The target was a bacterial flagellar FlbD family protein, with the sequence: MIPVTRLNGVPIHVNAEMIVFVEATPDTVISLANGDRVVVRETPQSVVDAVIAYRRAIHNWQPQVGSADTSNDEPSRVPNPGARRA

The starting design was a minibinder of 91 residues: SHLILILIGVAAFFNRILNRVRRRARREGIGDVPRFMRQADDYIIENIRRMFYTLFERSKAARSRRDSLRITRAYQAELADEVYDAVKAAN

Modelled complex:
């Protein structure tokens, strides 16, 4: 789901998987797979950014086979901190 | 007036790329295709912003929905080759 704003200021959510076209002439029109069209205040670029964020979110949620599920991948062997004795 | 046509069925967009990568991997004798495809998906996610912004830039040239579809399909073919080559080189 991505948040967008109708021209009248009403916030709505659009299912990113339903988006087929994003057009601007000059208003941004989102065409959905069910035949609906939504005119929104956001630019086409902002809609694309929201779709990217959506795709990344569902990817990170998928479990990986054989992976520990505990941490993200940035631990960078912290034991070399360079200052503190704890 | 300005018309920007971006064909986004997110699942369909990536499935077409991944299916092309899978077919090539099988054709070229990749031993562990499931692992190769997991690496392909990871590569796509790591590069997804650039991929969509490039599609967005190319779609500015589209004059019609048909033109936008052709632009998108051509780009998906390029992405499939990029993804395949990048994952192959990493192995």
């Amino acid at each position: 789901m991505i948040p967008v704003t109708r021209l009248n200021g009403v916030p709505i959510h659009v299912n990113a998987e339903m988006i087929v076209f994003v057009e601007a002439t000059p208003d941004t029109v989102i065409s959905l797979a069910n035949g609906d069209r939504v005119v929104v205040r956001e630019t086409p670029q902002s809609v694309v950014d929201a779709v990217i964020a959506y795709r990344r979110a569902i990817h990170n949620w998928q479990p990986q086979v054989g992976s520990a599920d505990t941490s993200n991948d940035e631990p960078s062997r912290v034991p070399n901190p360079g200052a503190r004795r704890a | 007036s300005h018309l920007i046509l971006i064909l986004i069925g997110v699942a369909a967009f990536f499935n077409r790329i991944l299916n092309r990568v899978r077919r090539r991997a099988r054709r070229e004798g990749i031993g562990d295709v499931p692992r190769f495809m997991r690496q392909a998906d990871d590569y796509i996610i790591e590069n997804i912003r650039r991929m969509f912004y490039t599609l967005f830039e190319r779609s500015k040239a589209a004059r019609s929905r048909r033109d936008s579809l052709r632009i998108t399909r051509a780009y998906q073919a390029e992405l499939a080759d990029e993804v395949y080559d990048a994952v192959k080189a990493a192995n």

The site combined a strand region of the target (V20 to A24), the nearby A16 and E17, and a helical face running from P44 to H59, where nonpolar V48, V51 and I52 lay among charged D49, R55 and R56. The binder met it with a strand, the following loop and three helices. All structures and outcomes described here were computed rather than measured, and may not reflect real binding. Each candidate was made from, and compared with, the best design so far, termed the incumbent.

With F52N, in its second helix, the binder was predicted to grip the target far worse. The phenylalanine had rested against target V48, V51 and I52, whereas the variant could not be placed reliably. A small polar amide was probably a poor substitute on this hydrophobic patch.

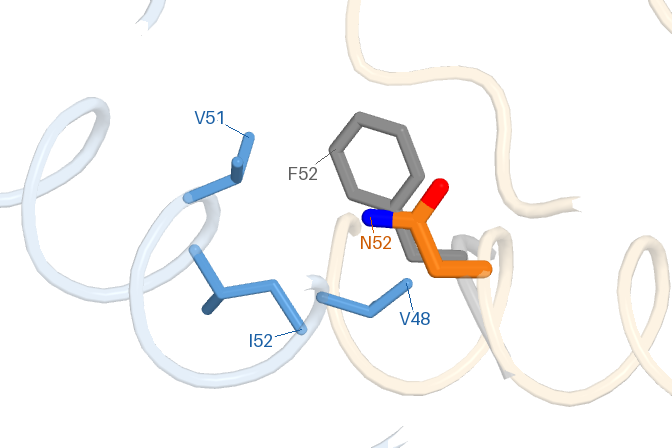
F52N laid onto the earlier pose, with the old side chain gray, the new one orange and target V48, V51 and I52 blue. Each close-up shows one of several predicted models, with close polar atoms joined by dashes; the text counts only contacts that most of the models share.

The effect of I6Y, in the binder's strand, on predicted binding was strongly positive. Isoleucine had only grazed target V20 and F21, while tyrosine packed against both, presumably because its ring reached further and offered a broader surface. This candidate became the incumbent.

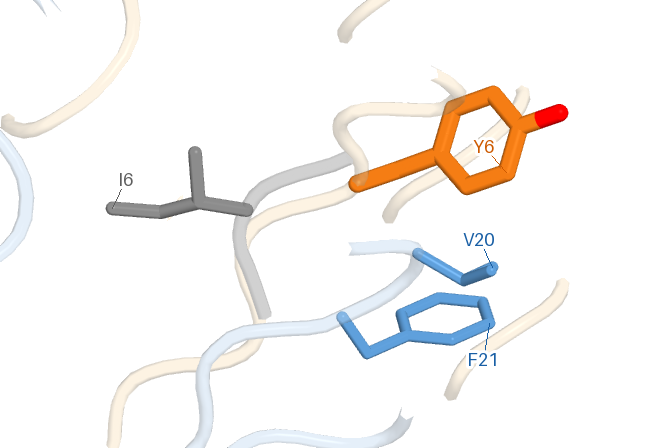
I6Y beside target V20 and F21, with the old binder laid onto the new pose.

In the F56L variant, altered in the second helix, modelled recognition of the target was better. Leucine kept the contacts with target Q45 and V48 but gave up P44, and binder I48 gained contact with target I52. The smaller side chain may have let the helix settle more comfortably. The mutation was carried forward.

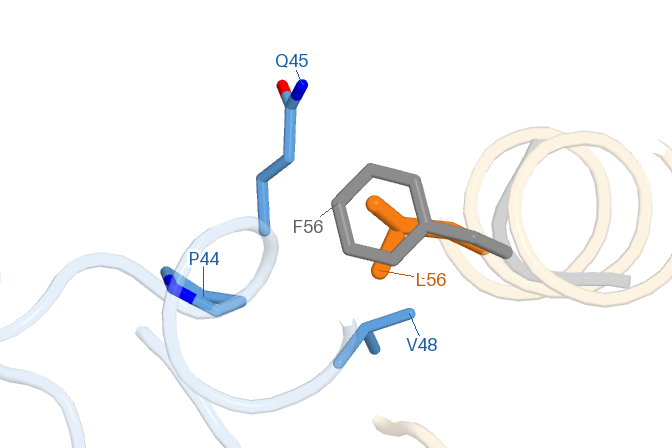
F56L with target P44, Q45 and V48.

The predicted binding of I45N, another second-helix variant, underperformed the incumbent's. Isoleucine had lain against target R55 and H59, and asparagine reached only H59. A polar amide may have been ill suited to the nonpolar portions of these side chains.

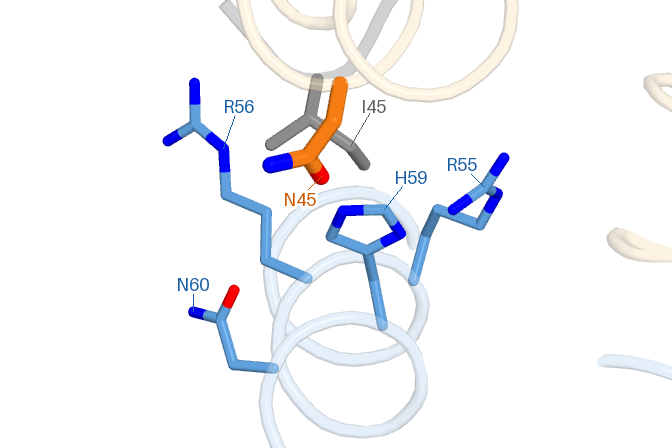
I45N with target R55, R56, H59 and N60.

Under G9N in the loop and R65F in the third helix, expected affinity fell sharply. Binder G9 had formed a backbone hydrogen bond with target I19, whereas asparagine leaned on target E17. At position 65, phenylalanine touched target F21 and E23 but lost arginine's salt bridge to E23 and hydrogen bond to S31. The binder also shifted, and the cost could not be apportioned between the mutations.

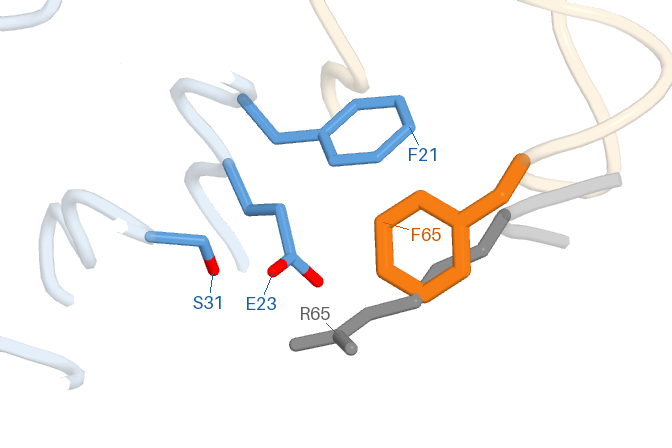
R65F with target F21, E23 and S31.

With R65V alone, the binder's computed grip was worse. Valine retained only target F21, the pose moved, and binder I4 and L5 lost their packing against target F21 and V22, respectively. Arginine's polar contacts plausibly helped to hold the binder in register, which neither nonpolar replacement could do.

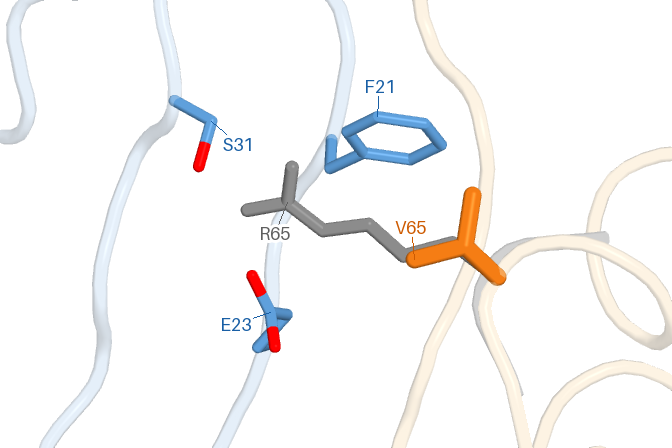
R65V with target F21, E23 and S31.

The joint effect of I8G in the loop and L69I in the third helix on predicted binding was positive. In the incumbent, binder I8 had merely brushed target I19, and binder L69 had no consistent partner. Glycine now formed a backbone hydrogen bond with target V20, and the new isoleucine met target F21. Binder V10 gained a backbone bond to target A16 but left R55, while binder I4 left target F21. Either a more pliable loop or the added packing could have been responsible, and both mutations were retained.

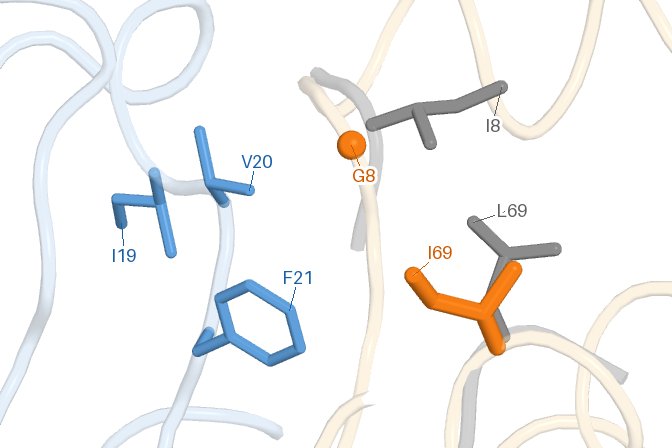
I8G and L69I with target I19, V20 and F21.

In the second-helix variant D42R, predicted recognition was intact. A hydrogen bond to target H59 gave way to glancing contact with target H59 and D69, suggesting that the bond was dispensable. The incumbent stood.

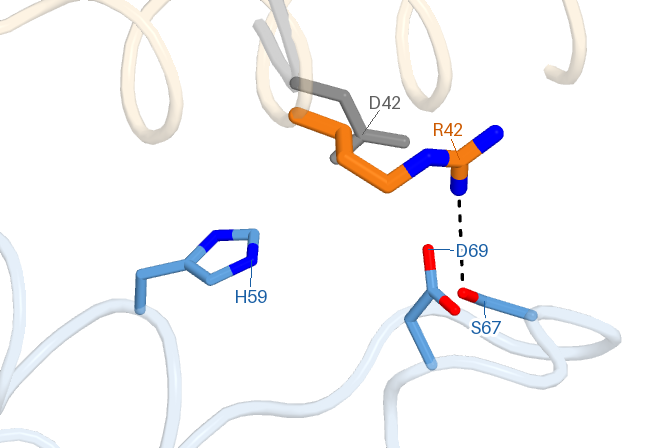
D42R with target H59, S67 and D69.

The modelled binding of Y53L, in the same helix, paralleled the incumbent's. Tyrosine had covered target Q45, V48 and D49 and hydrogen-bonded to Q45 and D49, while leucine touched only Q45. The contacts did not explain why this loss was tolerated, and the tyrosine was kept.

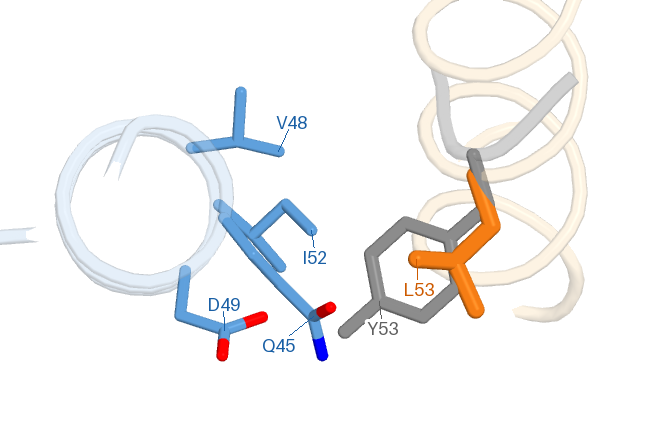
Y53L with target Q45, V48, D49 and I52.

Under I4M in the strand and F14H in the first helix, predicted affinity went down. Methionine lay against target E23 as isoleucine had, and histidine kept the packing on target R55 while adding a hydrogen bond. However, binder D41 lost its salt bridge to R55, and binder V10 gained contact with R55 but lost its backbone bond to target A16. Rearrangement around that arginine may have been costly, although neither mutation was tested alone.

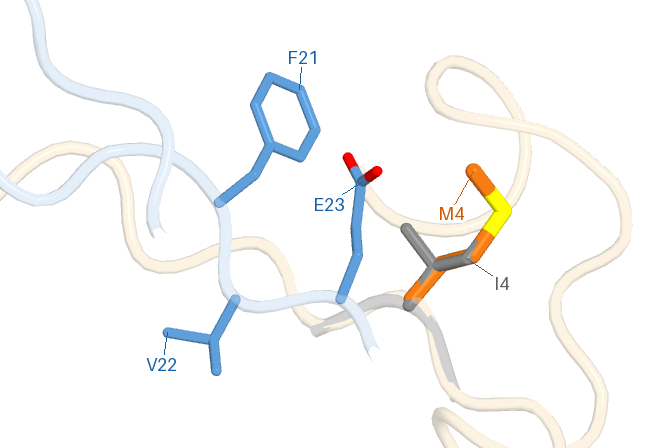
I4M with target F21, V22 and E23.

With R49E, in the second helix, the binder was expected to grip about as well as before. The charge reversal exchanged a salt bridge to target D49 for one to target R56 and preserved packing against target I52. With both charges available nearby, the exchange was apparently even, and it was not adopted.

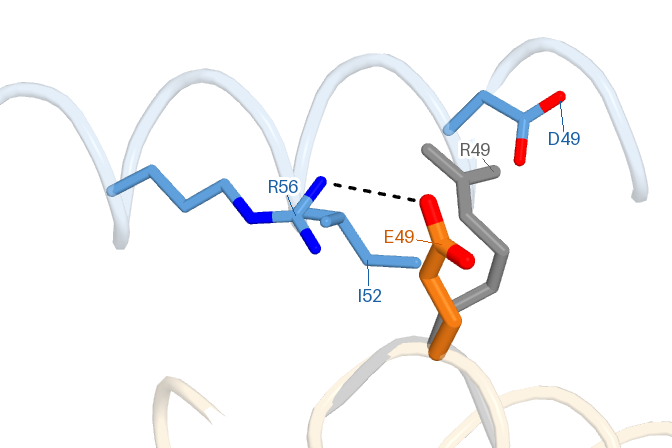
R49E with target D49, I52 and R56.

The effect of the strand mutation L5P on computed binding was strongly negative. Proline retained packing and a backbone hydrogen bond with target V22, but binder V10 lost its backbone bond to target A16, and binder Y53 parted from target Q45. Proline lacks an amide hydrogen and restricts the backbone, so it probably strained the strand pairing, with consequences further along the interface.

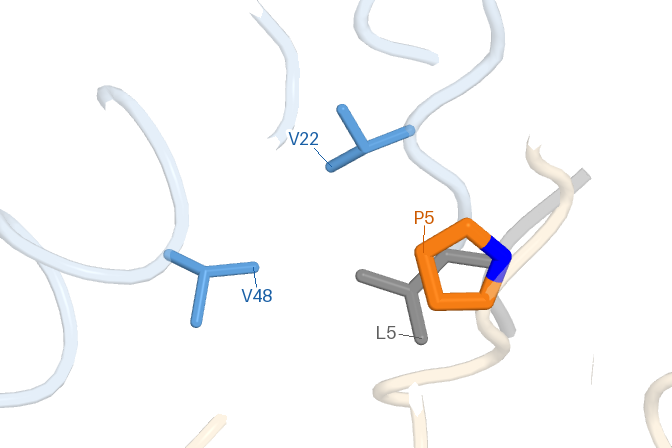
L5P with target V22 and V48.

In the I45V variant, modelled recognition was essentially unchanged, and the incumbent remained. Like asparagine at this second-helix position, valine kept target H59 and lost R55. The earlier penalty therefore seemed to reflect asparagine's polarity more than the missing contact.

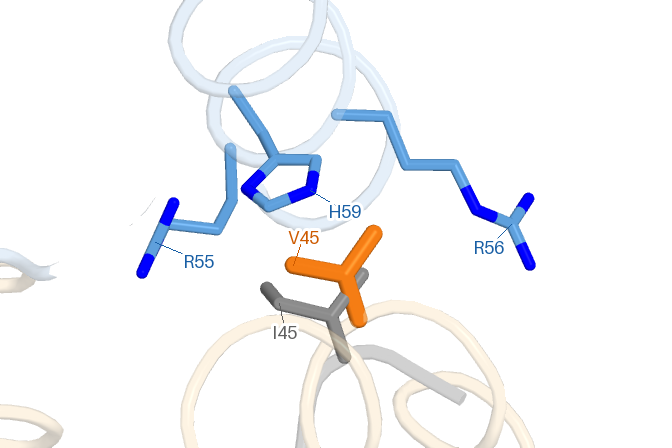
I45V with target R55, R56 and H59.

The predicted binding of the first-helix variant A12E matched the incumbent's without displacing it. Alanine and glutamate both only skimmed target E17, probably too lightly for the added negative charge to matter.

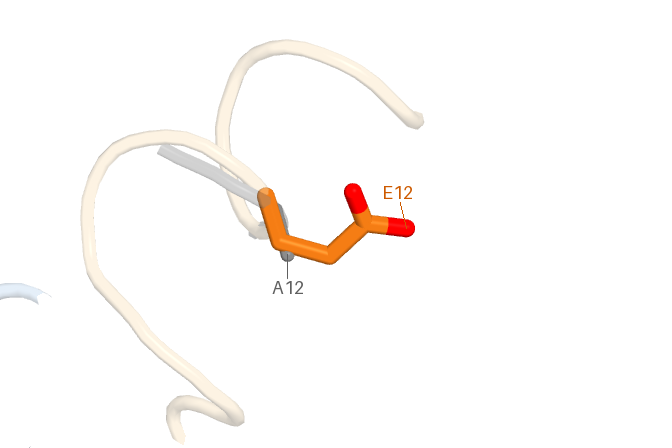
A12E, with no target residue near enough to be drawn.

Under I45W, in the second helix, expected affinity declined. Tryptophan added target R56 to the existing contacts with R55 and H59, but binder D41 and D42 both lost their hydrogen bonds to H59. The bulky ring may have crowded its neighbours, outweighing the extra surface it covered.

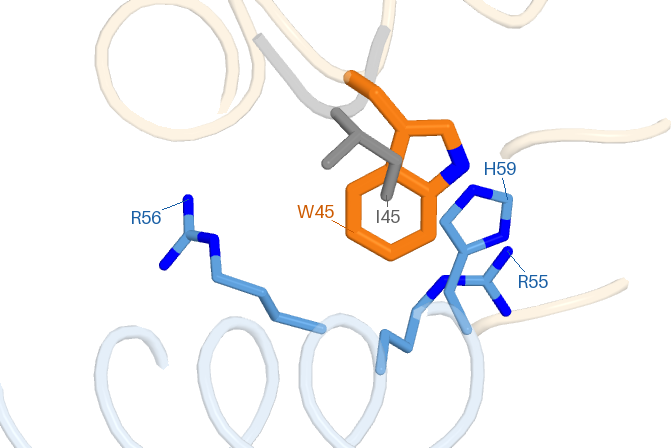
I45W with target R55, R56 and H59.

With L5F, in the strand, the binder's predicted grip was about the same. Phenylalanine preserved the backbone bond and packing with target V22 and also reached V48. Binder I4 and L7 gained packing, while binder H2 lost target T25 and binder V10 lost its backbone bond to target A16. These changes may have cancelled out, and leucine was retained.

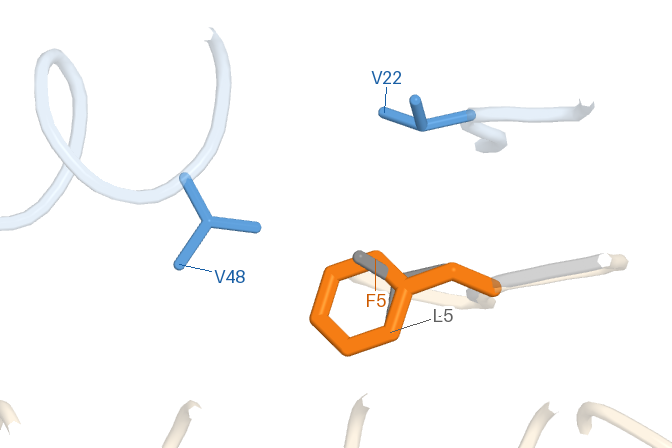
L5F with target V22 and V48.

The best design overall carried I6Y, I8G, F56L and L69I, and was predicted to bind far better than the start, with a confidently modelled interface. Its sequence was: SHLILYLGGVAAFFNRILNRVRRRARREGIGDVPRFMRQADDYIIENIRRMFYTLLERSKAARSRRDSIRITRAYQAELADEVYDAVKAAN

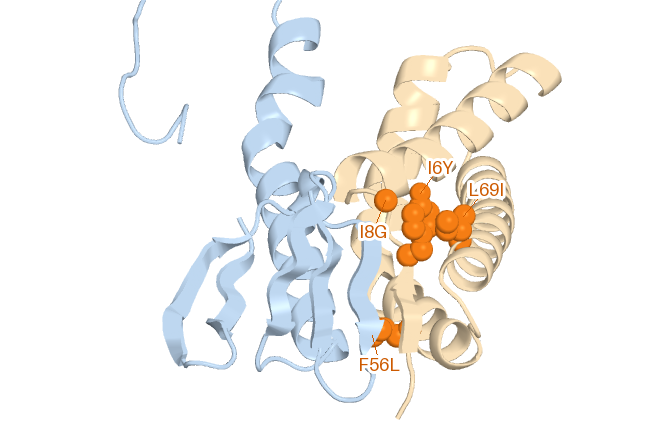
The final complex, with the target pale blue, the binder pale orange and the side chains changed by I6Y, I8G, F56L and L69I as orange spheres.

Taken together, the predictions favored a binder whose strand and loop paired, backbone to backbone, with target I19 to A24. Binder position 5 accepted leucine or phenylalanine but not proline, and position 6 preferred an aromatic tyrosine over target V20 and F21. Glycine at 8 and isoleucine at 69 were favored as a pair, and arginine at 65, facing target E23 and S31, was preferred to a nonpolar residue.

Against the target helix, the predictions favored a large hydrophobic side chain at binder position 52, leucine over phenylalanine at 56, and a modest aliphatic residue at 45, while positions 12, 42, 49 and 53 tolerated the substitutions tried. They argued against a small polar residue at 52, polarity or bulk at 45 and, more tentatively, changes that disturbed the contacts of binder D41 with target R55 and H59.